User: The target is the DUF3015 domain-containing protein from Solimonas sp. K1W22B-7, and the binder is a nanobody.
Target sequence: MLLLAYTPLSMACRYTPNSYVETDLQVRQLTVEGMEQRLALLQSGADTGALSRDESTQAKVQAVFNSQGCTAAQHHNYAARNAKLIADWYAAHVEQQRRRDDIAQRFTFFSNQLSQAAR
Starting nanobody, numbered straight along the chain: QVQLVESGGGLVQAGGSLRLSCAASGYTSRIFVMGWFRQAPGKEREGVAAMIISSGVTLYADSVKGRFTISRDKGKNTVYLQMDSLKPEDTATYYCAAAVFKGSRSLERQWGQGTQVTVSS
The structures and the effects on binding discussed here are all computed, so they are a model's reasonable guesses and not measurements. The starting design is the first reference. What does F32Y + S54H + F101M + L107R do to it?

Model: This variant is predicted to bind more weakly, so the reference stands. In the reference, Phe32 in CDR1 lies against the target's Glu36, Leu39, Ala40 and Phe110. In CDR3, Phe101 meets Phe109 and Leu107 meets Leu39 and Gln43, while Ser54 in CDR2 only grazes Glu36. The model finds no reliable placement for the variant, so its new contacts can't be read. L107R may contribute, since it puts a charge where a greasy side chain met Leu39, but the four replacements can't be separated.

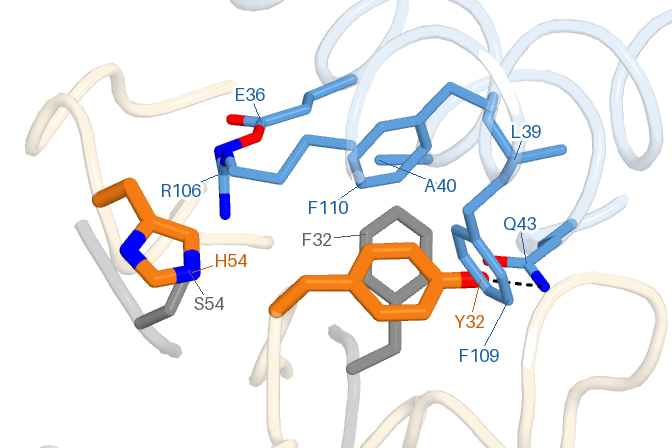
F32Y and S54H near the target's Glu36, Leu39, Ala40 and Phe110, with the old side chains in gray, the new ones in orange and the target's residues in blue. These views use one predicted model apiece and draw its polar contacts as dashes; the text goes by what most predictions agree on, which may be fewer bonds.

User: And V57D + F101P + S104P + S106H, on the same reference?

Model: The prediction is harmful, and nothing is carried forward. Val57 in CDR2 rests on the target's Gln37, and Phe101 on Phe109. Ser104 and Ser106 make only light contact, both with Gln113 and Ser104 also with Phe109. Again the variant has no dependable modelled position. One likely factor is F101P, which removes the aromatic ring facing Phe109, though V57D also brings in a charge and the blame can't be divided.

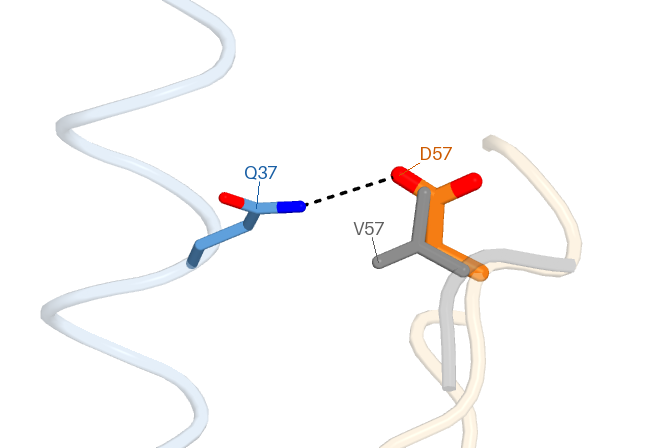
V57D beside the target's Gln37.

User: What about R105T alone, in CDR3?

Model: It is predicted to be harmless, with binding about the same, and the reference is kept as it was. Arg105 hydrogen-bonds to the target's Gln113 through its own backbone, and Thr105 does the same. That probably explains the tolerance: the backbone is still there when the side chain changes.

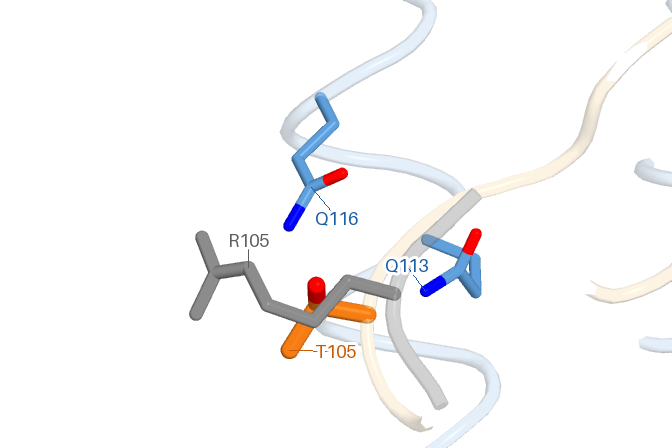
R105T near the target's Gln113 and Gln116.

User: Next, S54H + S106P + R109Y?

Model: Predicted binding is weaker, so these replacements are dropped. Ser54 and Ser106 have only slight contact with the target, at Glu36 and Gln113. Arg109, near the end of CDR3, does more: its side chain hydrogen-bonds to the backbone of the target's Gln43. The model can't place the variant with any certainty. Tyr109 may fail to replace that hydrogen bond, but the other two replacements could matter as well.

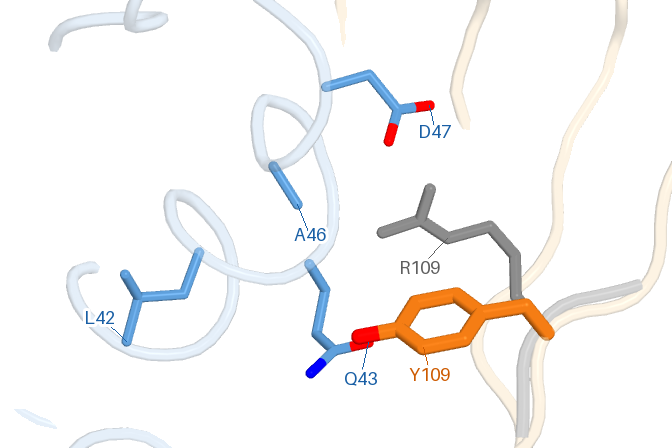
R109Y, with the variant laid onto the reference's pose, near the target's Leu42, Gln43, Ala46 and Asp47.

User: How does I52L + A99L + F101P + S106H fare?

Model: It is predicted to be harmful, and the reference doesn't change. Ile52 in CDR2 touches the target's Glu36, Gln37 and Ala40, and Ala99 in CDR3 touches Gln43. Leu is hydrophobic at both positions, so polarity gives no reason to fault I52L or A99L. F101P again takes away the ring that meets Phe109, which may be part of the trouble. The variant's own contacts remain unresolved.

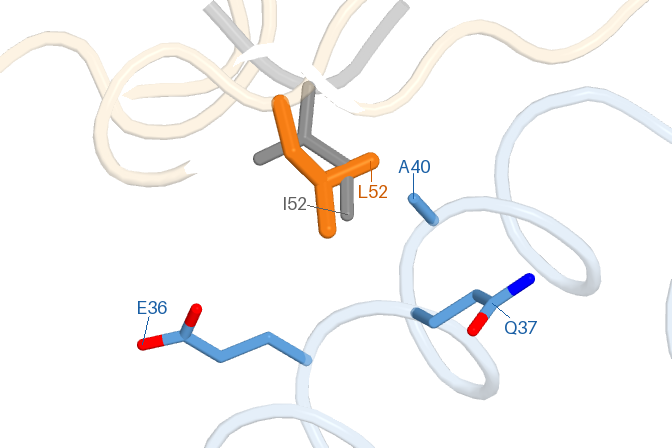
I52L against the target's Glu36, Gln37 and Ala40.

User: F32Y + I52D + R109L?

Model: This one is predicted to bind more weakly, and it is set aside. All three positions carry real contacts in the reference: Phe32 and Ile52 both touch the target's Glu36 and Ala40, and Arg109 bonds to the backbone of Gln43. I52D probably hurts, because it sets a negative charge close to the negative Glu36. No trustworthy arrangement emerges for the variant, so the shares of F32Y and R109L stay unknown.

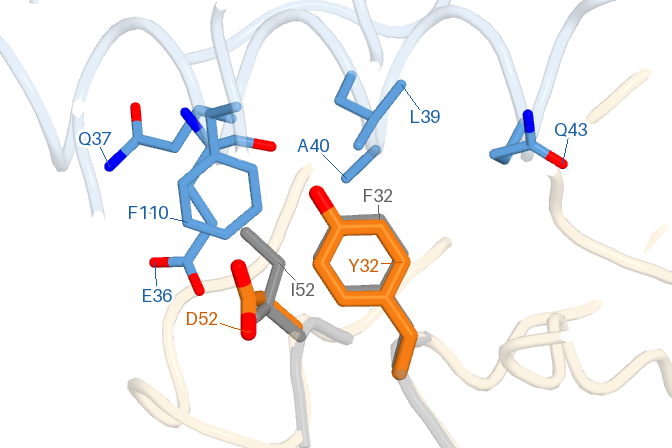
F32Y and I52D, with the variant laid onto the reference's pose, near the target's Glu36, Gln37, Ala40 and Phe110.

User: And A99I by itself?

Model: Predicted binding is essentially unchanged, so the reference keeps Ala99. Both the small Ala and the larger Ile rest on the target's Gln43. Position 99 seems to accept a bigger hydrophobic side chain without a clear gain or loss.

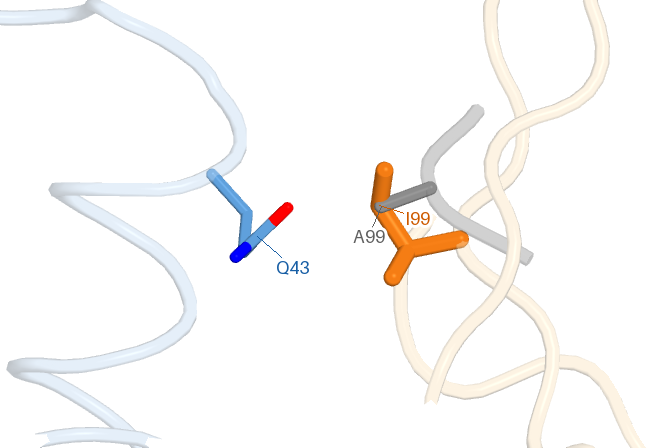
A99I next to the target's Gln43.

User: Then I52R + A99Q + S104Y + R109L?

Model: The prediction is strongly harmful, and none of the four is kept. Ile52 loses its hydrophobic side chain to a charged one beside the target's Ala40, and Ala99 becomes polar against Gln43. Ser104 had only light contact to begin with. Leu109 can't form the side-chain hydrogen bond that Arg109 makes to Gln43's backbone, which is a plausible part of the large drop. The model gives no firm pose that would show more.

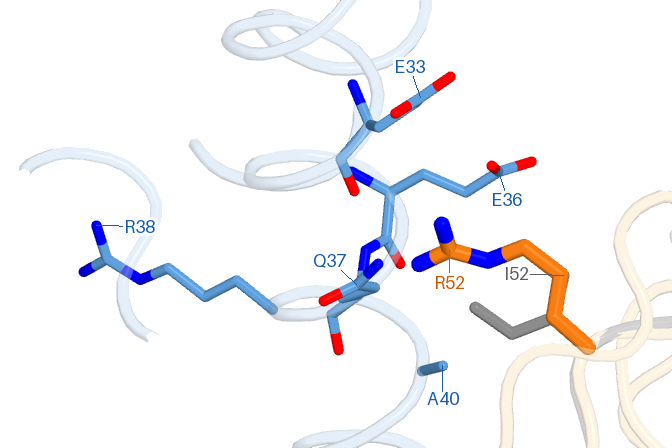
I52R, with the variant laid onto the reference's pose, near the target's Glu36, Gln37 and Ala40.

User: R30S + F32W + A99I?

Model: It is predicted to bind more tightly, and all three replacements enter the reference. Trp32 keeps Phe32's contacts with the target's Glu36, Leu39, Ala40 and Phe110, and adds a hydrogen bond to Glu36. Ile99 stays on Gln43, and residue 30 has no steady contact before or after. Leu107 shifts too, leaving Leu39 and gaining Phe109 and Gln113. Since A99I alone made no difference, F32W is the likeliest source of the gain, but R30S was never tested apart from it.

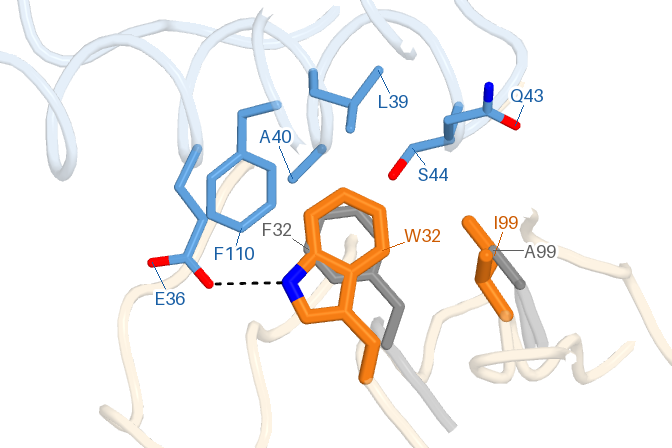
F32W and A99I near the target's Glu36, Leu39, Ala40, Gln43 and Phe110.

User: On this new reference, L59N + F101H + L107F + R109Q?

Model: Predicted binding falls sharply, so the reference remains. Leu59 in CDR2 sits among the target's Ala40, Leu41 and Leu51, and polar Asn is probably a poor match for such greasy neighbors. The other replacements alter the contacts with Phe109, Gln113 and Gln43. With no settled pose for the variant, their separate effects can't be told.

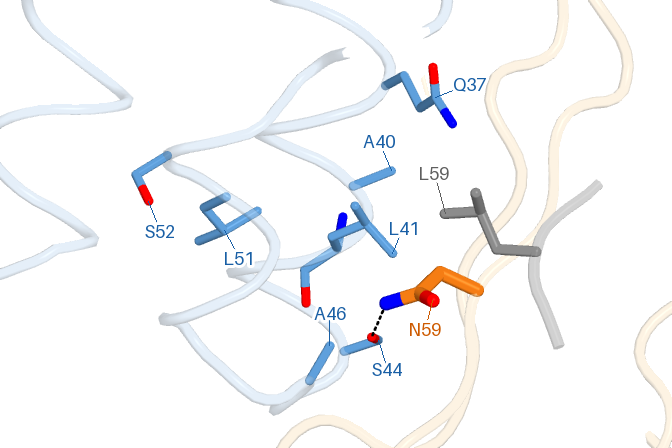
L59N among the target's Ala40, Leu41 and Leu51.

User: I52V + S106R + L107V + R109M?

Model: It is predicted to be very harmful, and it isn't adopted. Here the model does show where the binder goes: to a different place on the target. Val52 now touches Thr31 and Met35, Val107 lies on Ala117 and Ala118, Met109 only skims Ala118, and Arg106 lightly meets Leu42. The side-chain hydrogen bond from Arg109 to Gln43's backbone is gone, and Met can't readily replace it. Which replacement drives the move is unclear.

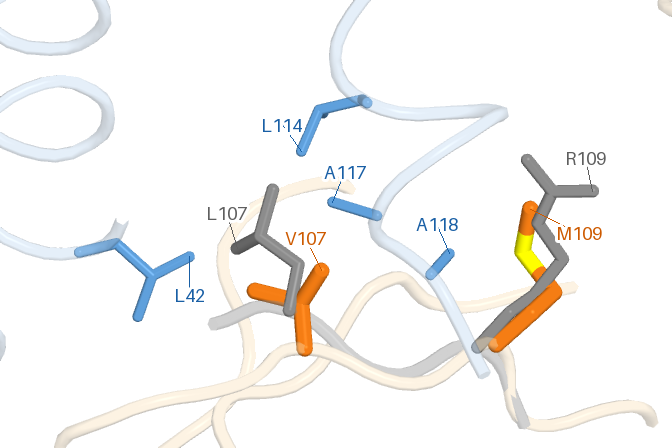
L107V and R109M near the target's Leu114, Ala117 and Ala118, with the old binder laid onto the new pose.

User: W32F + F101P + R105T + R109K?

Model: The variant is predicted to bind far more weakly, and the reference holds. W32F gives up the side chain that hydrogen-bonds to the target's Glu36, and F101P removes the ring at Phe109. Either could contribute. R109K keeps the positive charge, yet doesn't rescue the group. R105T was harmless alone, so it is a less likely culprit. The new contacts can't be modelled reliably.

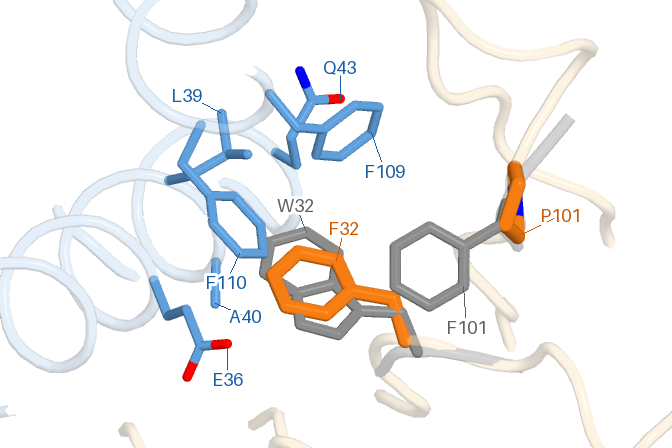
W32F and F101P near the target's Glu36, Leu39, Ala40, Phe109 and Phe110.

User: W32H + V57L + L59V + R105K?

Model: This is predicted to be strongly harmful, and nothing carries over. Trp32 spans Glu36, Leu39, Ala40 and Phe110 on the target, and His is a smaller ring. Val59 is also smaller than Leu59, so lost contact area is a reasonable guess. V57L stays hydrophobic beside Gln37, and Arg105 bonds through its backbone, so neither is an obvious cause. The pose is too uncertain to settle it.

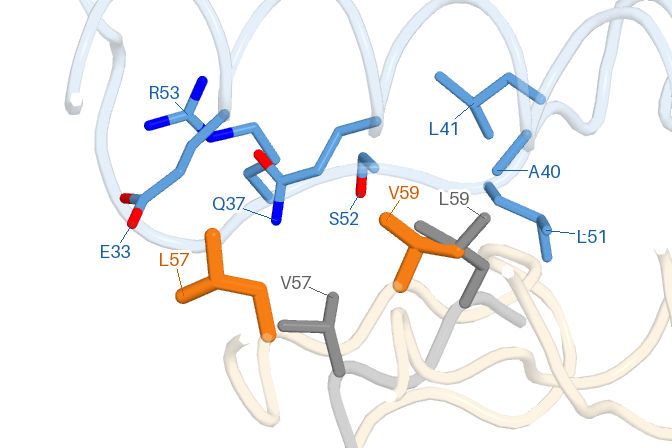
L59V and V57L near the target's Gln37, Ala40, Leu41 and Leu51.

User: F101Y alone?

Model: It is predicted to be helpful, and Tyr101 joins the reference. As a single replacement, it earns the credit itself. Phe101 and Tyr101 both lie against the target's Phe109, so the listed contacts don't explain the gain. Tyr keeps the aromatic ring and adds a polar hydroxyl, which may suit this spot.

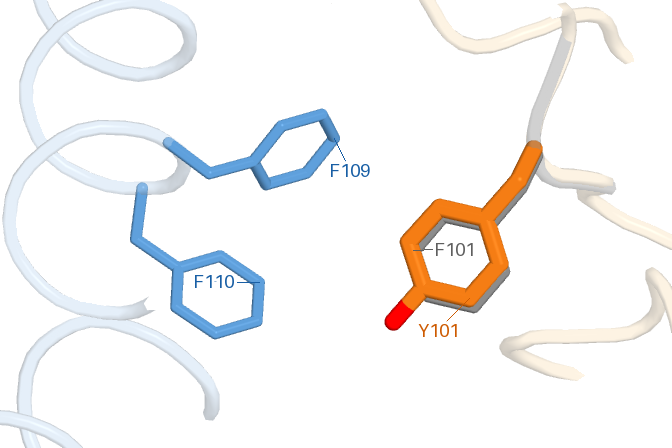
F101Y facing the target's Phe109 and Phe110.

User: W32F + I52T + Y101P?

Model: Predicted binding is much weaker, so the reference keeps Trp32, Ile52 and Tyr101. Those three cover much of the surface from the target's Glu36 to Phe110. Y101P takes the ring away from Phe109, and I52T puts a more polar side chain by Ala40. Both could hurt, as could losing Trp32's hydrogen bond to Glu36, but the model offers no sure pose to choose between them.

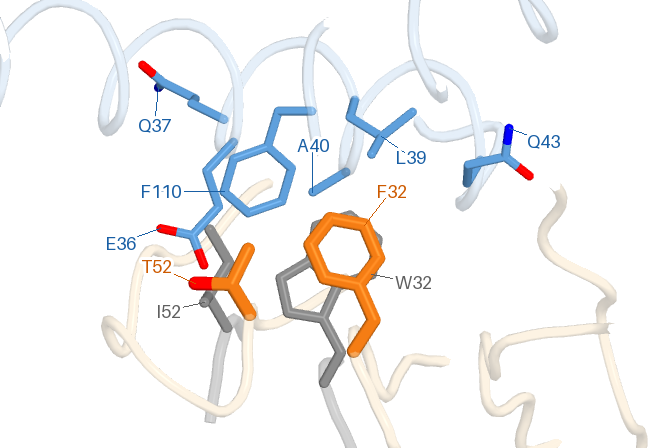
W32F and I52T near the target's Glu36, Gln37, Leu39, Ala40 and Phe110.

User: A50S + L59F + S104R + S106Y?

Model: The model favors it: this variant is predicted to bind more tightly, and all four replacements are carried forward. The visible change is at position 59, where Phe keeps Leu's contacts with the target's Ala40 and Leu41 and adds Gln37, as its larger side chain might allow. Ser50 still brushes Ser44, Arg104 still brushes Phe109, and Tyr106 stays in light touch with Phe109 and Gln113. L59F is thus a candidate for the gain, not a proven cause.

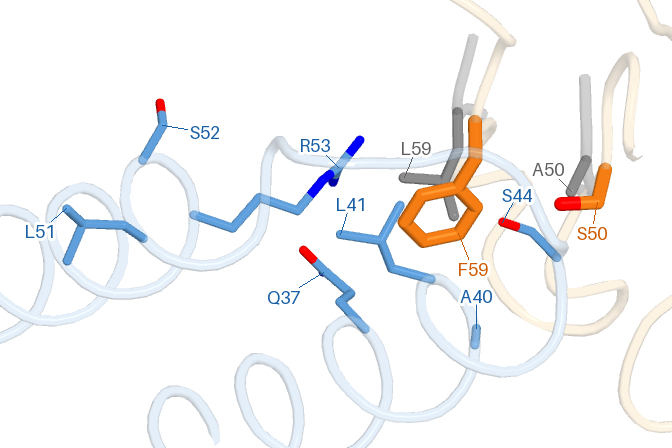
L59F and A50S near the target's Gln37, Ala40, Leu41 and Ser44.

User: W32F + F59L + I99A?

Model: It is predicted to be very harmful, and the reference is unchanged. This time the contacts are visible, and many survive. Phe32 still covers Glu36, Leu39, Ala40 and Phe110 but loses the hydrogen bond to Glu36, Leu59 loses Gln37, and Ala99 still meets Gln43. Elsewhere, Ser50 gains a hydrogen bond to Ser44, while Val57 leaves Gln37. The lost hydrogen bond may matter, but these contacts don't fully explain so large a drop.

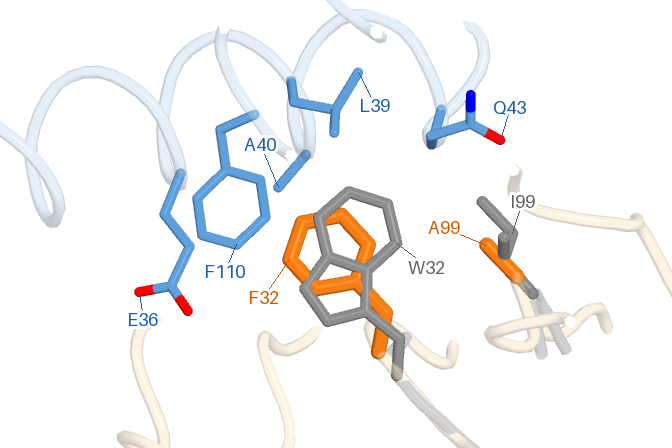
W32F and I99A near the target's Glu36, Leu39, Ala40, Gln43 and Phe110.

User: Which design is best overall?

Model: It is the current reference, which combines R30S + F32W + A50S + L59F + A99I + F101Y + S104R + S106Y. It is predicted to bind far more tightly than the starting design, with moderate confidence in its modelled interface.
Best design: QVQLVESGGGLVQAGGSLRLSCAASGYTSSIWVMGWFRQAPGKEREGVASMIISSGVTFYADSVKGRFTISRDKGKNTVYLQMDSLKPEDTATYYCAAIVYKGRRYLERQWGQGTQVTVSS

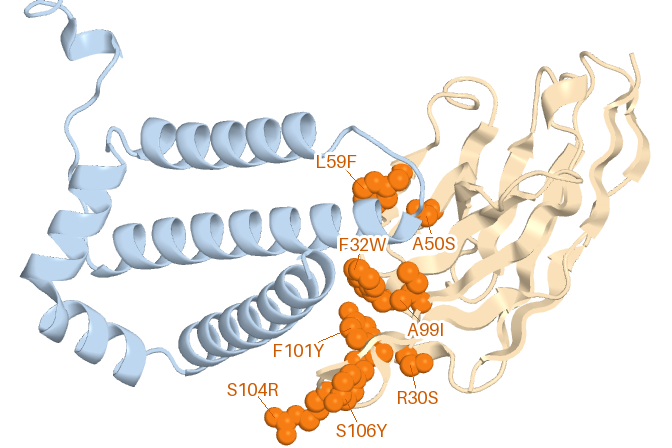
The whole complex of the best design, with the target in pale blue, the binder in pale orange and the side chains that differ from the start as orange spheres.

User: So what does this target want from a binder?

Model: The predictions favor a broad hydrophobic and aromatic face with a few well-placed hydrogen bonds. At binder position 32 they favor Trp, which covers the target's Glu36, Leu39, Ala40 and Phe110 and bonds to Glu36; every variant that took Trp32 away fared much worse, always alongside other replacements. Position 59 seems to want a large hydrophobic side chain, with Phe in the best design and Asn and Val only in losing groups. Position 101 wants an aromatic ring against Phe109. Tyr is the best supported choice, having been tested alone, and Pro appears only in losing groups.

Ile52, Leu107 and Arg109 are best left alone, since every group that changed one of them lost, though none was tested singly. Arg109 matters for its side-chain hydrogen bond to Gln43's backbone. Position 105 is freer, because its bond to Gln113 comes from the binder's backbone, and position 99 accepts Ala or Ile. What to avoid, with the same caution about grouped replacements, is charge at positions 52 and 57, especially a negative one near Glu36, and polar side chains at 59. One loose end is the binder's Asp62, which sits close to the target's Asp47, a pairing of like charges that no variant here tested.